Engineer: A proline sits amid the acidic residues of a loop on our target, a BS ykrK family protein from Ligilactobacillus. The binder is a nanobody, numbered sequentially along its chain.

Target: MEKINIKKQLDRFASKSLPLWEEFPDLELYMDQLVSLGNRYLNGLLETKITASMVNSYVKKGLMSRPQKKKYNAQHLAELLVISLLKSVYSLDTVKSYNAELLHEFSPKESYNGFANLFNETLKSIANSQLPPTPNTRSLNTLTKYLIINAVIYKLLGENLLDYSLTQTKKL

Starting nanobody: EVQLVESGGGLVQAGESLRLSCAASGSIGPRILMGWYRQPPGKQREGVAAIVLDRIIAYAESVKGRFAISKANAKNTVYLQMNSLRPEDTAVYYCKVAIRSTSYWGQGTQVTVSS

Predicted complex (target, then binder):
């Protein structure tokens, strides 16, 4: 009985996934559409909701690209998803360092899809009660991305399982 | 496998209207994006309108107020109502459906708007 409930919680969490870049609309978005999409893509992964004030702050601090004529595109949406996930564990200064050191040699699309694929594969491995695969690499860049993404997922999953456990205790 | 079939294209005069349809066949799970793209002559394909996560509707600025995207879930169909057509709307119009990490495209339907 306890094993069955744990498996169901892992499957529920792992049913969440990040979209790939190809799933983003290829259309300019206003701020309210950007925020709405960001929150809907992260629904069930993050409890904290994205606000327009947060987006403006990310742009002002140089974490997120400037909009053109107050309109946002797929690059902004990708940046917003990554920032929001990393911020759950790391300071914004650390997130800025991640972008500056780890992603500067790749296109925005390549950087985002690399992040999203690794994130989604890690979720799938955990749902199958398996350790995420350790990359066979001497690249500091690759190892650092792997560790950062695993930290985010373990924190989010730990919070999800704790909330479930507290809910079961209250049912007495 | 999902197959998309567009219909409703044709030749019209400026100021007239057309309604494009895109019917999806096969098993469709949660539809993340349903949208319309177009490729004008000699230009790259561009987004026209999309319904994302069954709620968020976005339009290209050039068609906002003239075009309306809608869907009929019971028929697995997305529509594009194109009003006040202009010669610059002349293009091959493509339907796109994205389901999780997989995208499907229709074969396209020609829309030609004469002066």
């Amino acid at each position: 009985m306890e094993k069955i409930n744990i498996k169901k919680q892992l499957d529920r969490f792992a049913s969440k996934s990040l979209p790939l870049w190809e799933e983003f609309p290829d259309l300019e978005l206003y701020m309210d559409q950007l925020v709405s999409l960001g929150n809907r893509y992260l629904n069930g992964l993050l409890e904290t909701k994205i606000t327009a004030s947060m987006v403006n702050s990310y742009v002002k601090k140089g974490l997120m690209s400037r909009p053109q004529k107050k309109k946002y595109n797929a690059q902004h949406l990708a940046e917003l998803l990554v920032i929001s996930l990393l911020k759950s564990v790391y300071s914004l200064d650390t997130v800025k360092s991640y972008n500056a050191e780890l992603l500067h040699e790749f296109s925005p699309k390549e950087s985002y899809n690399g992040f999203a694929n690794l994130f989604n594969e890690t979720l799938k491995s955990i749902a199958n009660s398996q350790l995420p695969p350790t990359p066979n690499t001497r690249s500091l860049n690759t190892l650092t991305k792997y560790l950062i993404i695993n930290a985010v997922i373990y924190k989010l999953l730990g919070e999800n399982l704790l909330d479930y456990s507290l809910t079961q205790t209250k049912k007495l | 496998e999902v197959q998309l079939v567009e219909s409703g294209g044709g030749l019209v005069q400026a100021g007239e209207s057309l309604r494009l349809s895109c019917a999806a066949s096969g098993s469709i799970g949660p539809r993340i994006l349903m949208g319309w793209y177009r490729q004008p002559p000699g230009k790259q394909r561009e987004g026209v309108a999309a319904i994302v996560l069954d709620r968020i509707i976005a339009y290209a600025e050039s068609v906002k107020g003239r075009f309306a995207i809608s869907k009929a879930n019971a028929k697995n169909t997305v529509y594009l109502q194109m009003n006040s057509l202009r010669p610059e709307d002349t293009a091959v119009y493509y339907c796109k459906v994205a389901i999780r990490s997989t995208s499907y495209w229709g074969q396209g339907t020609q829309v030609t708007v004469s002066s």

How do they meet?

Analyst: Every structure and binding outcome here is computed, not measured. The target's Pro25 lies between Glu22 and Glu23 on one side and Asp26 on the other, and a nearby helix presents Gln33, Leu37, Arg40 and Tyr41. The nanobody's CDR1 and CDR3 meet the loop, while CDR2 reaches the helix.

Engineer: What does p.Leu33Val/p.Leu53Phe/p.Ile56Val do?

Analyst: It is predicted to bind worse than the start. In CDR1, Val33 still rests on the target's Pro25. In CDR2, Phe53 adds the target's Leu37 to its contacts with Arg40 and Tyr41, but the shorter Val56 lets go of Leu37 and Arg40 and only grazes Gln33. Lost packing may outweigh the ring's added reach, though the edits can't be separated.

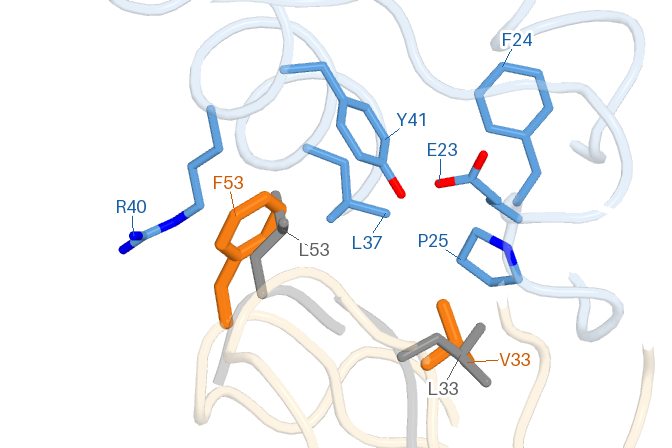
The edits p.Leu53Phe/p.Leu33Val near the target's Pro25, Leu37, Arg40 and Tyr41, with old side chains gray, new ones orange and target residues blue. In every panel, a dashed line is a polar contact in that particular model; the description keeps to bonds found in a majority of the models.

Engineer: And p.Leu33Gln/p.Val52Ala?

Analyst: Predicted binding is far weaker, with no reliable placement of the nanobody. Both original side chains lie against the target's Pro25, and Val52 also meets its Leu37. Making one polar and shrinking the other plausibly strips the proline's hydrophobic cover.

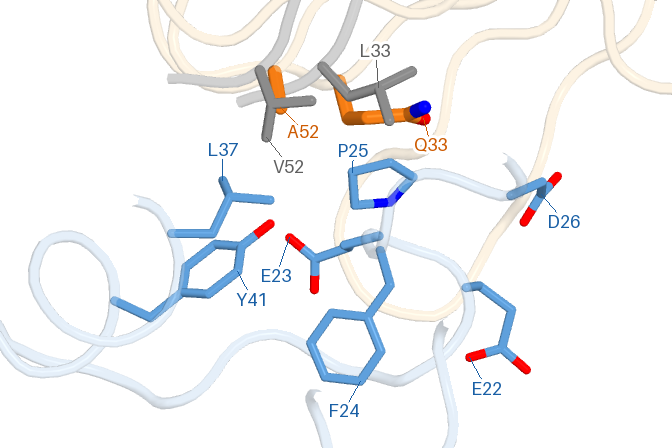
The edits p.Leu33Gln/p.Val52Ala around the target's Pro25 and Leu37.

Engineer: How does p.Ile32Gln/p.Arg55Asp fare?

Analyst: It gives a predicted gain and becomes the current lead. The binder's Arg55 sits close to the target's Arg40, positive against positive, whereas Asp55 forms a salt bridge with it. Gln32 makes no steady contact where isoleucine skimmed the target's Glu23 and Tyr41. The charge reversal is the likelier cause, but it isn't tested alone.

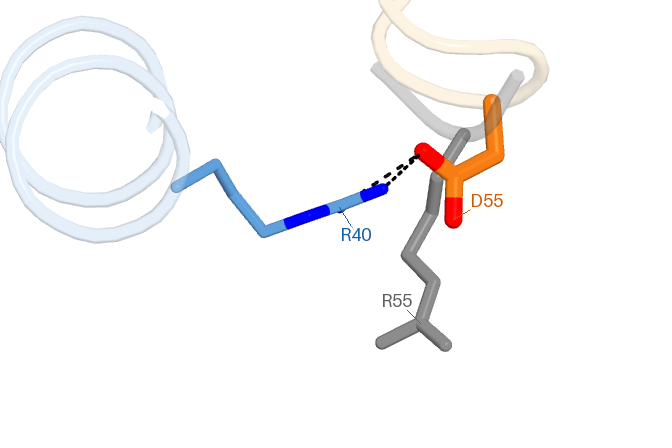
The edit p.Arg55Asp beside the target's Arg40.

Engineer: What about p.Ile99Asp in CDR3?

Analyst: Predicted binding is about the same, so the current lead stays. Ile99 hardly touches the target's Glu23. Asp99 puts a like charge near it, and the binder's Tyr37 loses its hydrogen bond to the target's Asp26. The contacts don't explain why this costs so little.

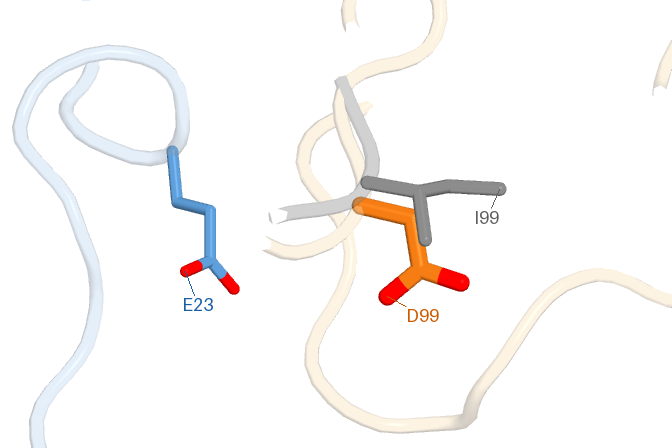
The edit p.Ile99Asp beside the target's Glu23.

Engineer: Take p.Arg31Gln/p.Leu33Trp/p.Ile56Met.

Analyst: The modelled interaction gets much weaker. Gln31 loses arginine's hydrogen bond to the backbone of the target's Ser17. Trp33 keeps Phe24 and Pro25 and bonds to the Phe24 backbone, but leaves Glu23. On the helix, Met56 trades Ser36 for Gln33 while keeping Leu37. The lost bond or tryptophan's bulk could be responsible.

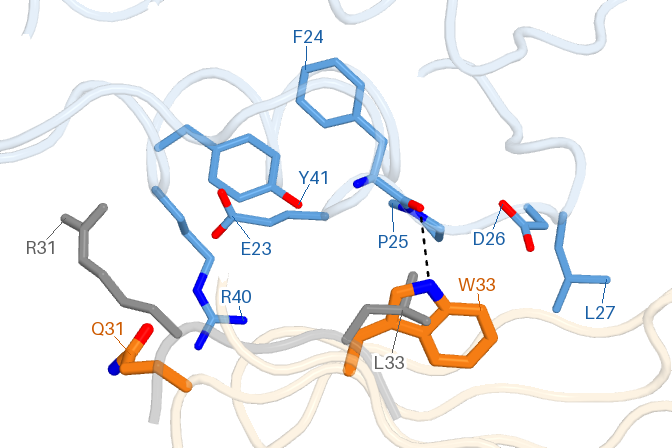
The edits p.Leu33Trp/p.Arg31Gln near the target's Glu23, Phe24 and Pro25.

Engineer: What happens with p.Ala98Ile/p.Ile99Asn/p.Ser101Tyr?

Analyst: These CDR3 edits bring a predicted loss. Ile98 only brushes the target's Glu22 and Glu23, as alanine did. Asn99 and Tyr101 lose their predecessors' faint contacts, and the binder's Leu33 comes off Glu23. The larger side chains at 98 and 101 appear to add no useful packing.

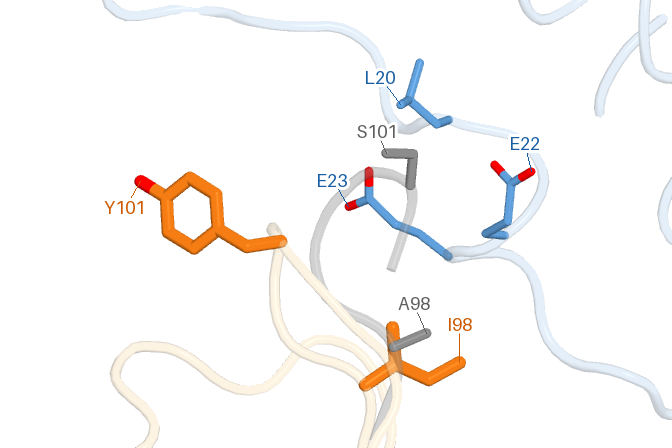
The edits p.Ala98Ile/p.Ser101Tyr near the target's Leu20, Glu22 and Glu23.

Engineer: And p.Ala98Gly by itself?

Analyst: It is predicted to bind better, and is carried forward. Position 98 still just grazes the target's Glu22 and Glu23, while the binder's Leu53 gains packing on the target's Leu37. Removing a methyl group may let the nanobody settle differently, but the local contacts don't show why.

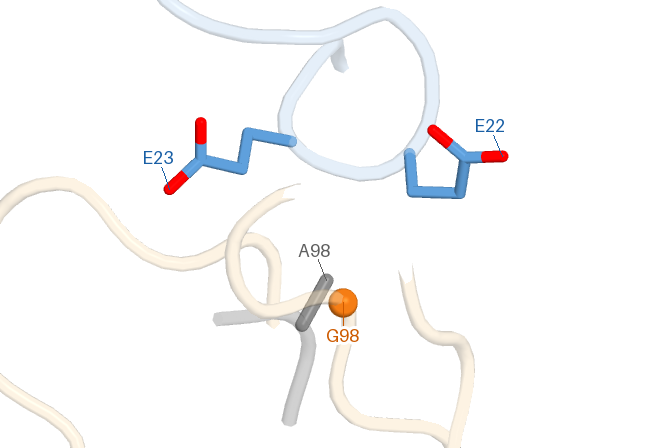
The edit p.Ala98Gly beside the target's Glu22 and Glu23.

Engineer: How about p.Asp55Val/p.Ile57Phe/p.Lys96Arg/p.Ile99Phe?

Analyst: That set is predicted to destabilize the complex greatly. Val55 touches the target's Arg40 but cannot form aspartate's salt bridge, and the binder's Leu53 loses a backbone hydrogen bond to the same arginine. Phe57 and Phe99 add no contacts. Arg96 keeps lysine's salt bridge to the target's Asp26 and adds a bond to the Glu22 backbone. The weakened hold on Arg40 is the main suspect.

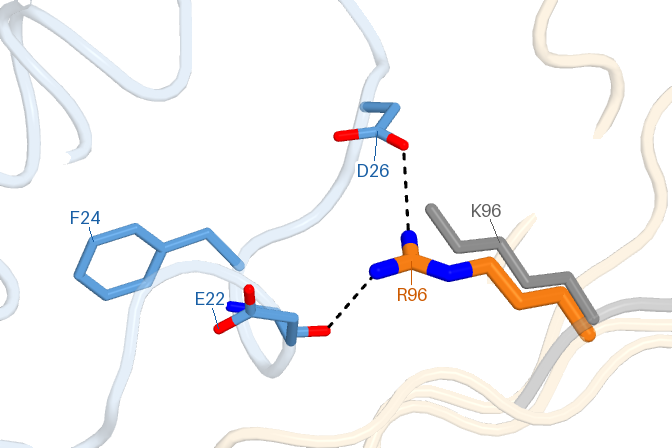
The edit p.Lys96Arg near the target's Glu22, Phe24 and Asp26.

Engineer: What comes of p.Leu53Ile/p.Ile56Val/p.Ala58Leu?

Analyst: Predicted binding is stronger, making this the current lead. Where Ala58 meets only the target's Leu27, Leu58 reaches Pro25, Leu29 and Gln33. Val56 keeps the target's Leu37, and Ile53 keeps Arg40 and Tyr41 but gives up Leu37 and the backbone bond. Leucine filling space between loop and helix could explain the result, despite some polar contacts lost elsewhere. Val56 also appeared in a losing trial, so a shared outcome says little about one edit.

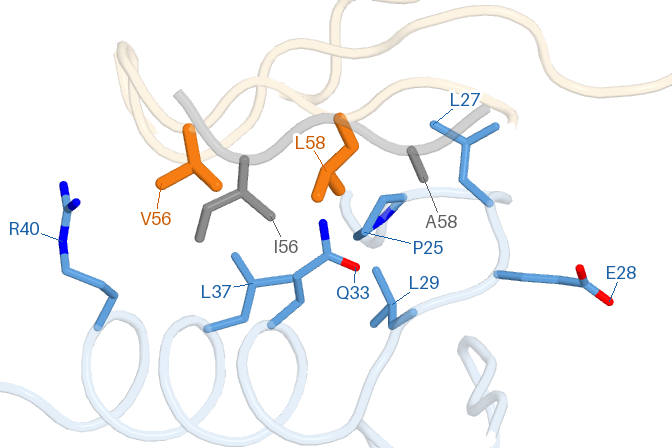
The edits p.Ala58Leu/p.Ile56Val among the target's Pro25, Leu27, Leu29, Gln33 and Leu37.

Engineer: What of p.Ile99Met/p.Arg100Phe/p.Ser103Gly?

Analyst: It is predicted to bind far worse, and the binding mode becomes uncertain. In the current lead, Arg100 makes a backbone hydrogen bond to the target's Glu23, while Ile99 and Ser103 scarcely touch the target. Phenylalanine removes a positive charge near an acidic loop, which may matter.

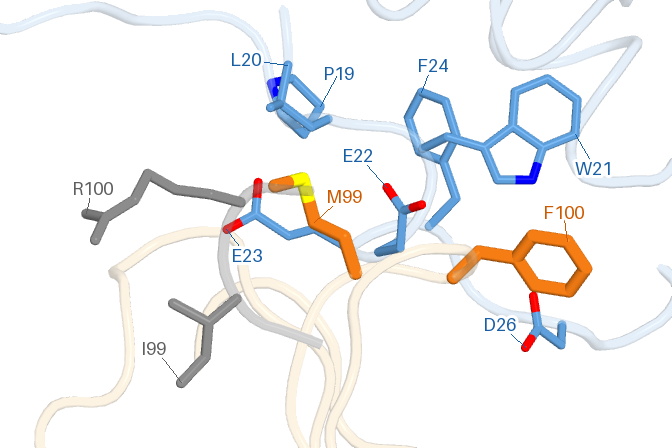
The edits p.Arg100Phe/p.Ile99Met laid onto the earlier design's pose, near the target's Leu20, Glu22 and Glu23.

Engineer: And p.Leu33Tyr/p.Asp55Tyr/p.Lys96Pro/p.Arg100His?

Analyst: The predicted loss is large, again without a dependable pose. Two salt bridges become impossible: Asp55 to the target's Arg40, and Lys96 to its Asp26. Both Leu33 and Arg100, which contact the target's Glu23, are replaced too, and proline may distort the base of CDR3. Any of these could contribute.

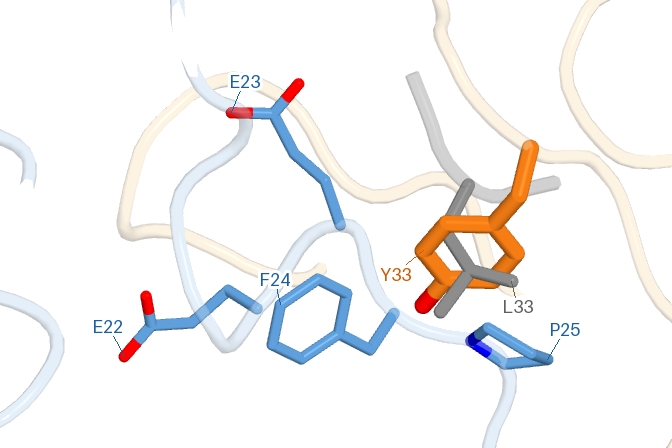
The edit p.Leu33Tyr near the target's Glu23, Phe24 and Pro25.

Engineer: How does p.Ile53Val/p.Gly98Ala/p.Ser101Gly/p.Ser103Gly do?

Analyst: The modelled interaction gets stronger, and all four edits pass into the current lead. Val53 still rests on the target's Arg40 and Tyr41. The restored Ala98 now packs against Glu23, as does the binder's Gln32, and Lys96 gains a salt bridge to Glu22, although Tyr37 and Arg100 each lose a hydrogen bond. The new glycines make only glancing contact, but may let CDR3 fit closer to the acidic loop. Whether glycine or alanine suits 98 seems to depend on its neighbours.

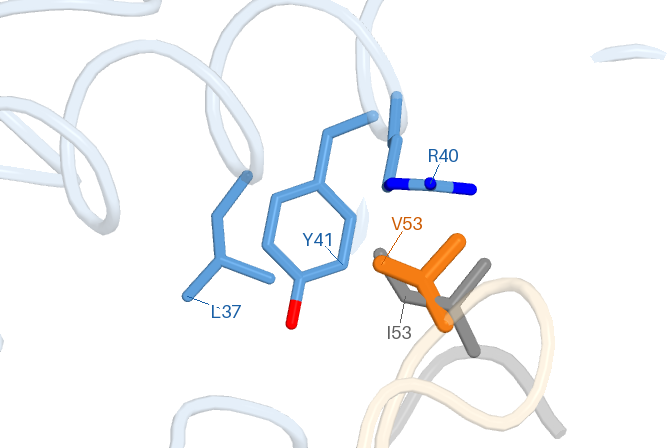
The edit p.Ile53Val near the target's Leu37, Arg40 and Tyr41.

Engineer: What does p.Lys96Arg/p.Thr102Asn do?

Analyst: It is predicted to bind worse. Arg96 keeps the hydrogen bond to the backbone of the target's Glu22, but loses lysine's salt bridges to both Glu22 and Asp26. Asn102 drops threonine's faint touch on Glu22. Arginine did reach Asp26 in an earlier trial, but in this setting lysine's compact charged tip seems to fit between the two acids better.

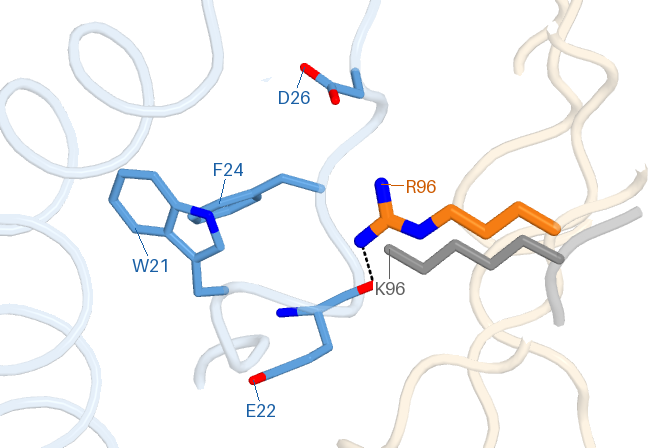
The edit p.Lys96Arg near the target's Glu22 and Asp26.

Engineer: And p.Leu33Ile/p.Val52Ile/p.Gly101Ala/p.Gly103Ala?

Analyst: Predicted binding is far weaker, and no trustworthy pose emerges. In the current lead, Leu33 lies against the target's Glu23 and Val52 against its Pro25. These conservative edits shift a branch point and add three methyl groups, so a tight fit or reduced CDR3 flexibility might be the cause.

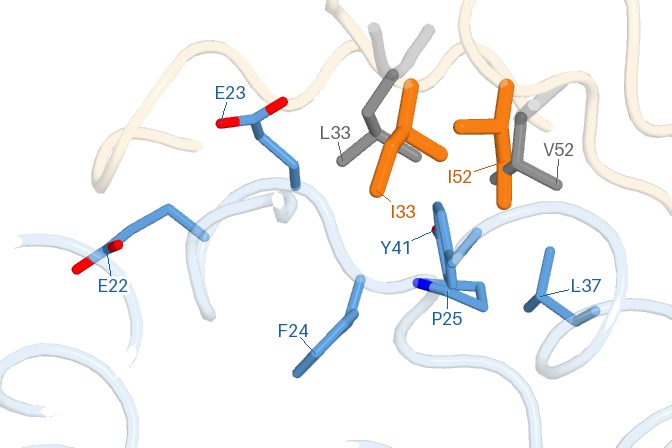
The edits p.Leu33Ile/p.Val52Ile near the target's Glu23 and Pro25.

Engineer: What about p.Val53Leu/p.Ala98Val?

Analyst: The pair is predicted to destabilize the complex greatly. Leu53 keeps the target's Arg40 and Tyr41 and regains the backbone bond. Val98 still meets Glu23, but the binder's Leu33 loses that contact and Lys96 loses its salt bridge to Glu22. Since earlier leads carried Leu53, crowding at 98 is the likelier explanation.

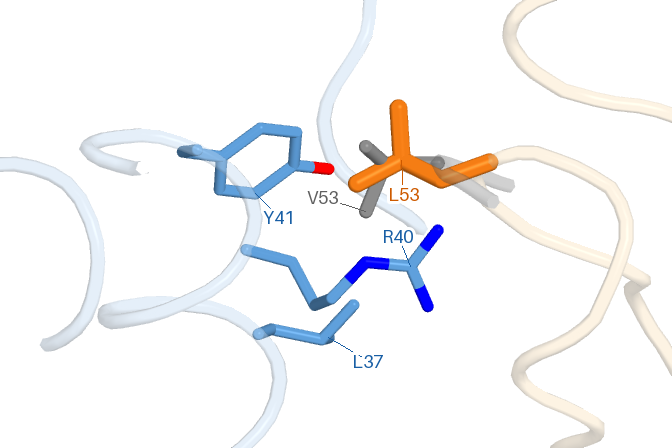
The edit p.Val53Leu near the target's Leu37, Arg40 and Tyr41.

Engineer: Where does that leave the design?

Analyst: The best overall carries p.Ile32Gln/p.Leu53Val/p.Arg55Asp/p.Ile56Val/p.Ala58Leu/p.Ser101Gly/p.Ser103Gly. It is predicted to bind far better than the start, with a confidently modelled interface.

Final nanobody: EVQLVESGGGLVQAGESLRLSCAASGSIGPRQLMGWYRQPPGKQREGVAAIVVDDVILYAESVKGRFAISKANAKNTVYLQMNSLRPEDTAVYYCKVAIRGTGYWGQGTQVTVSS

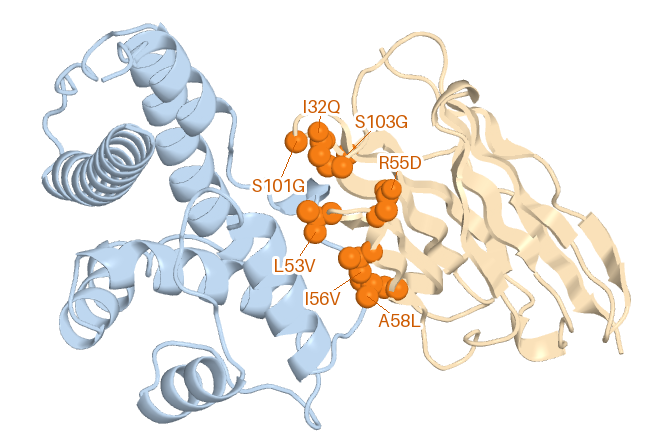
The whole final complex, with the target pale blue, the binder pale orange and side chains that differ from the start as orange spheres.

Engineer: What does this target want from a binder?

Analyst: The predictions favor complementary charges around a hydrophobic centre. The binder's Lys96 pairs with the target's Glu22 and Asp26, while acidic CDR2 residues face its Arg40. That partner is Asp55 in earlier leads and the neighbouring Asp54 in the final model.

Aliphatic side chains carry the middle: the binder's Val52 and Leu58 cover Pro25, with Leu58 also reaching Leu27, Leu29 and Gln33, and its Val53 and Val56 cover the helix at Leu37, Arg40 and Tyr41. The binder's Gln32, Leu33 and Ala98 close around Glu23. In its framework, Tyr37 rests on the target's Asp26 and Glu61 hydrogen-bonds to Tyr30.

The predictions favor keeping 98 to alanine or glycine, with glycines at 101 and 103. They argue against a positive charge facing Arg40, and against replacing Leu33, Val52, Lys96 or Arg100, though that evidence all comes from combined edits.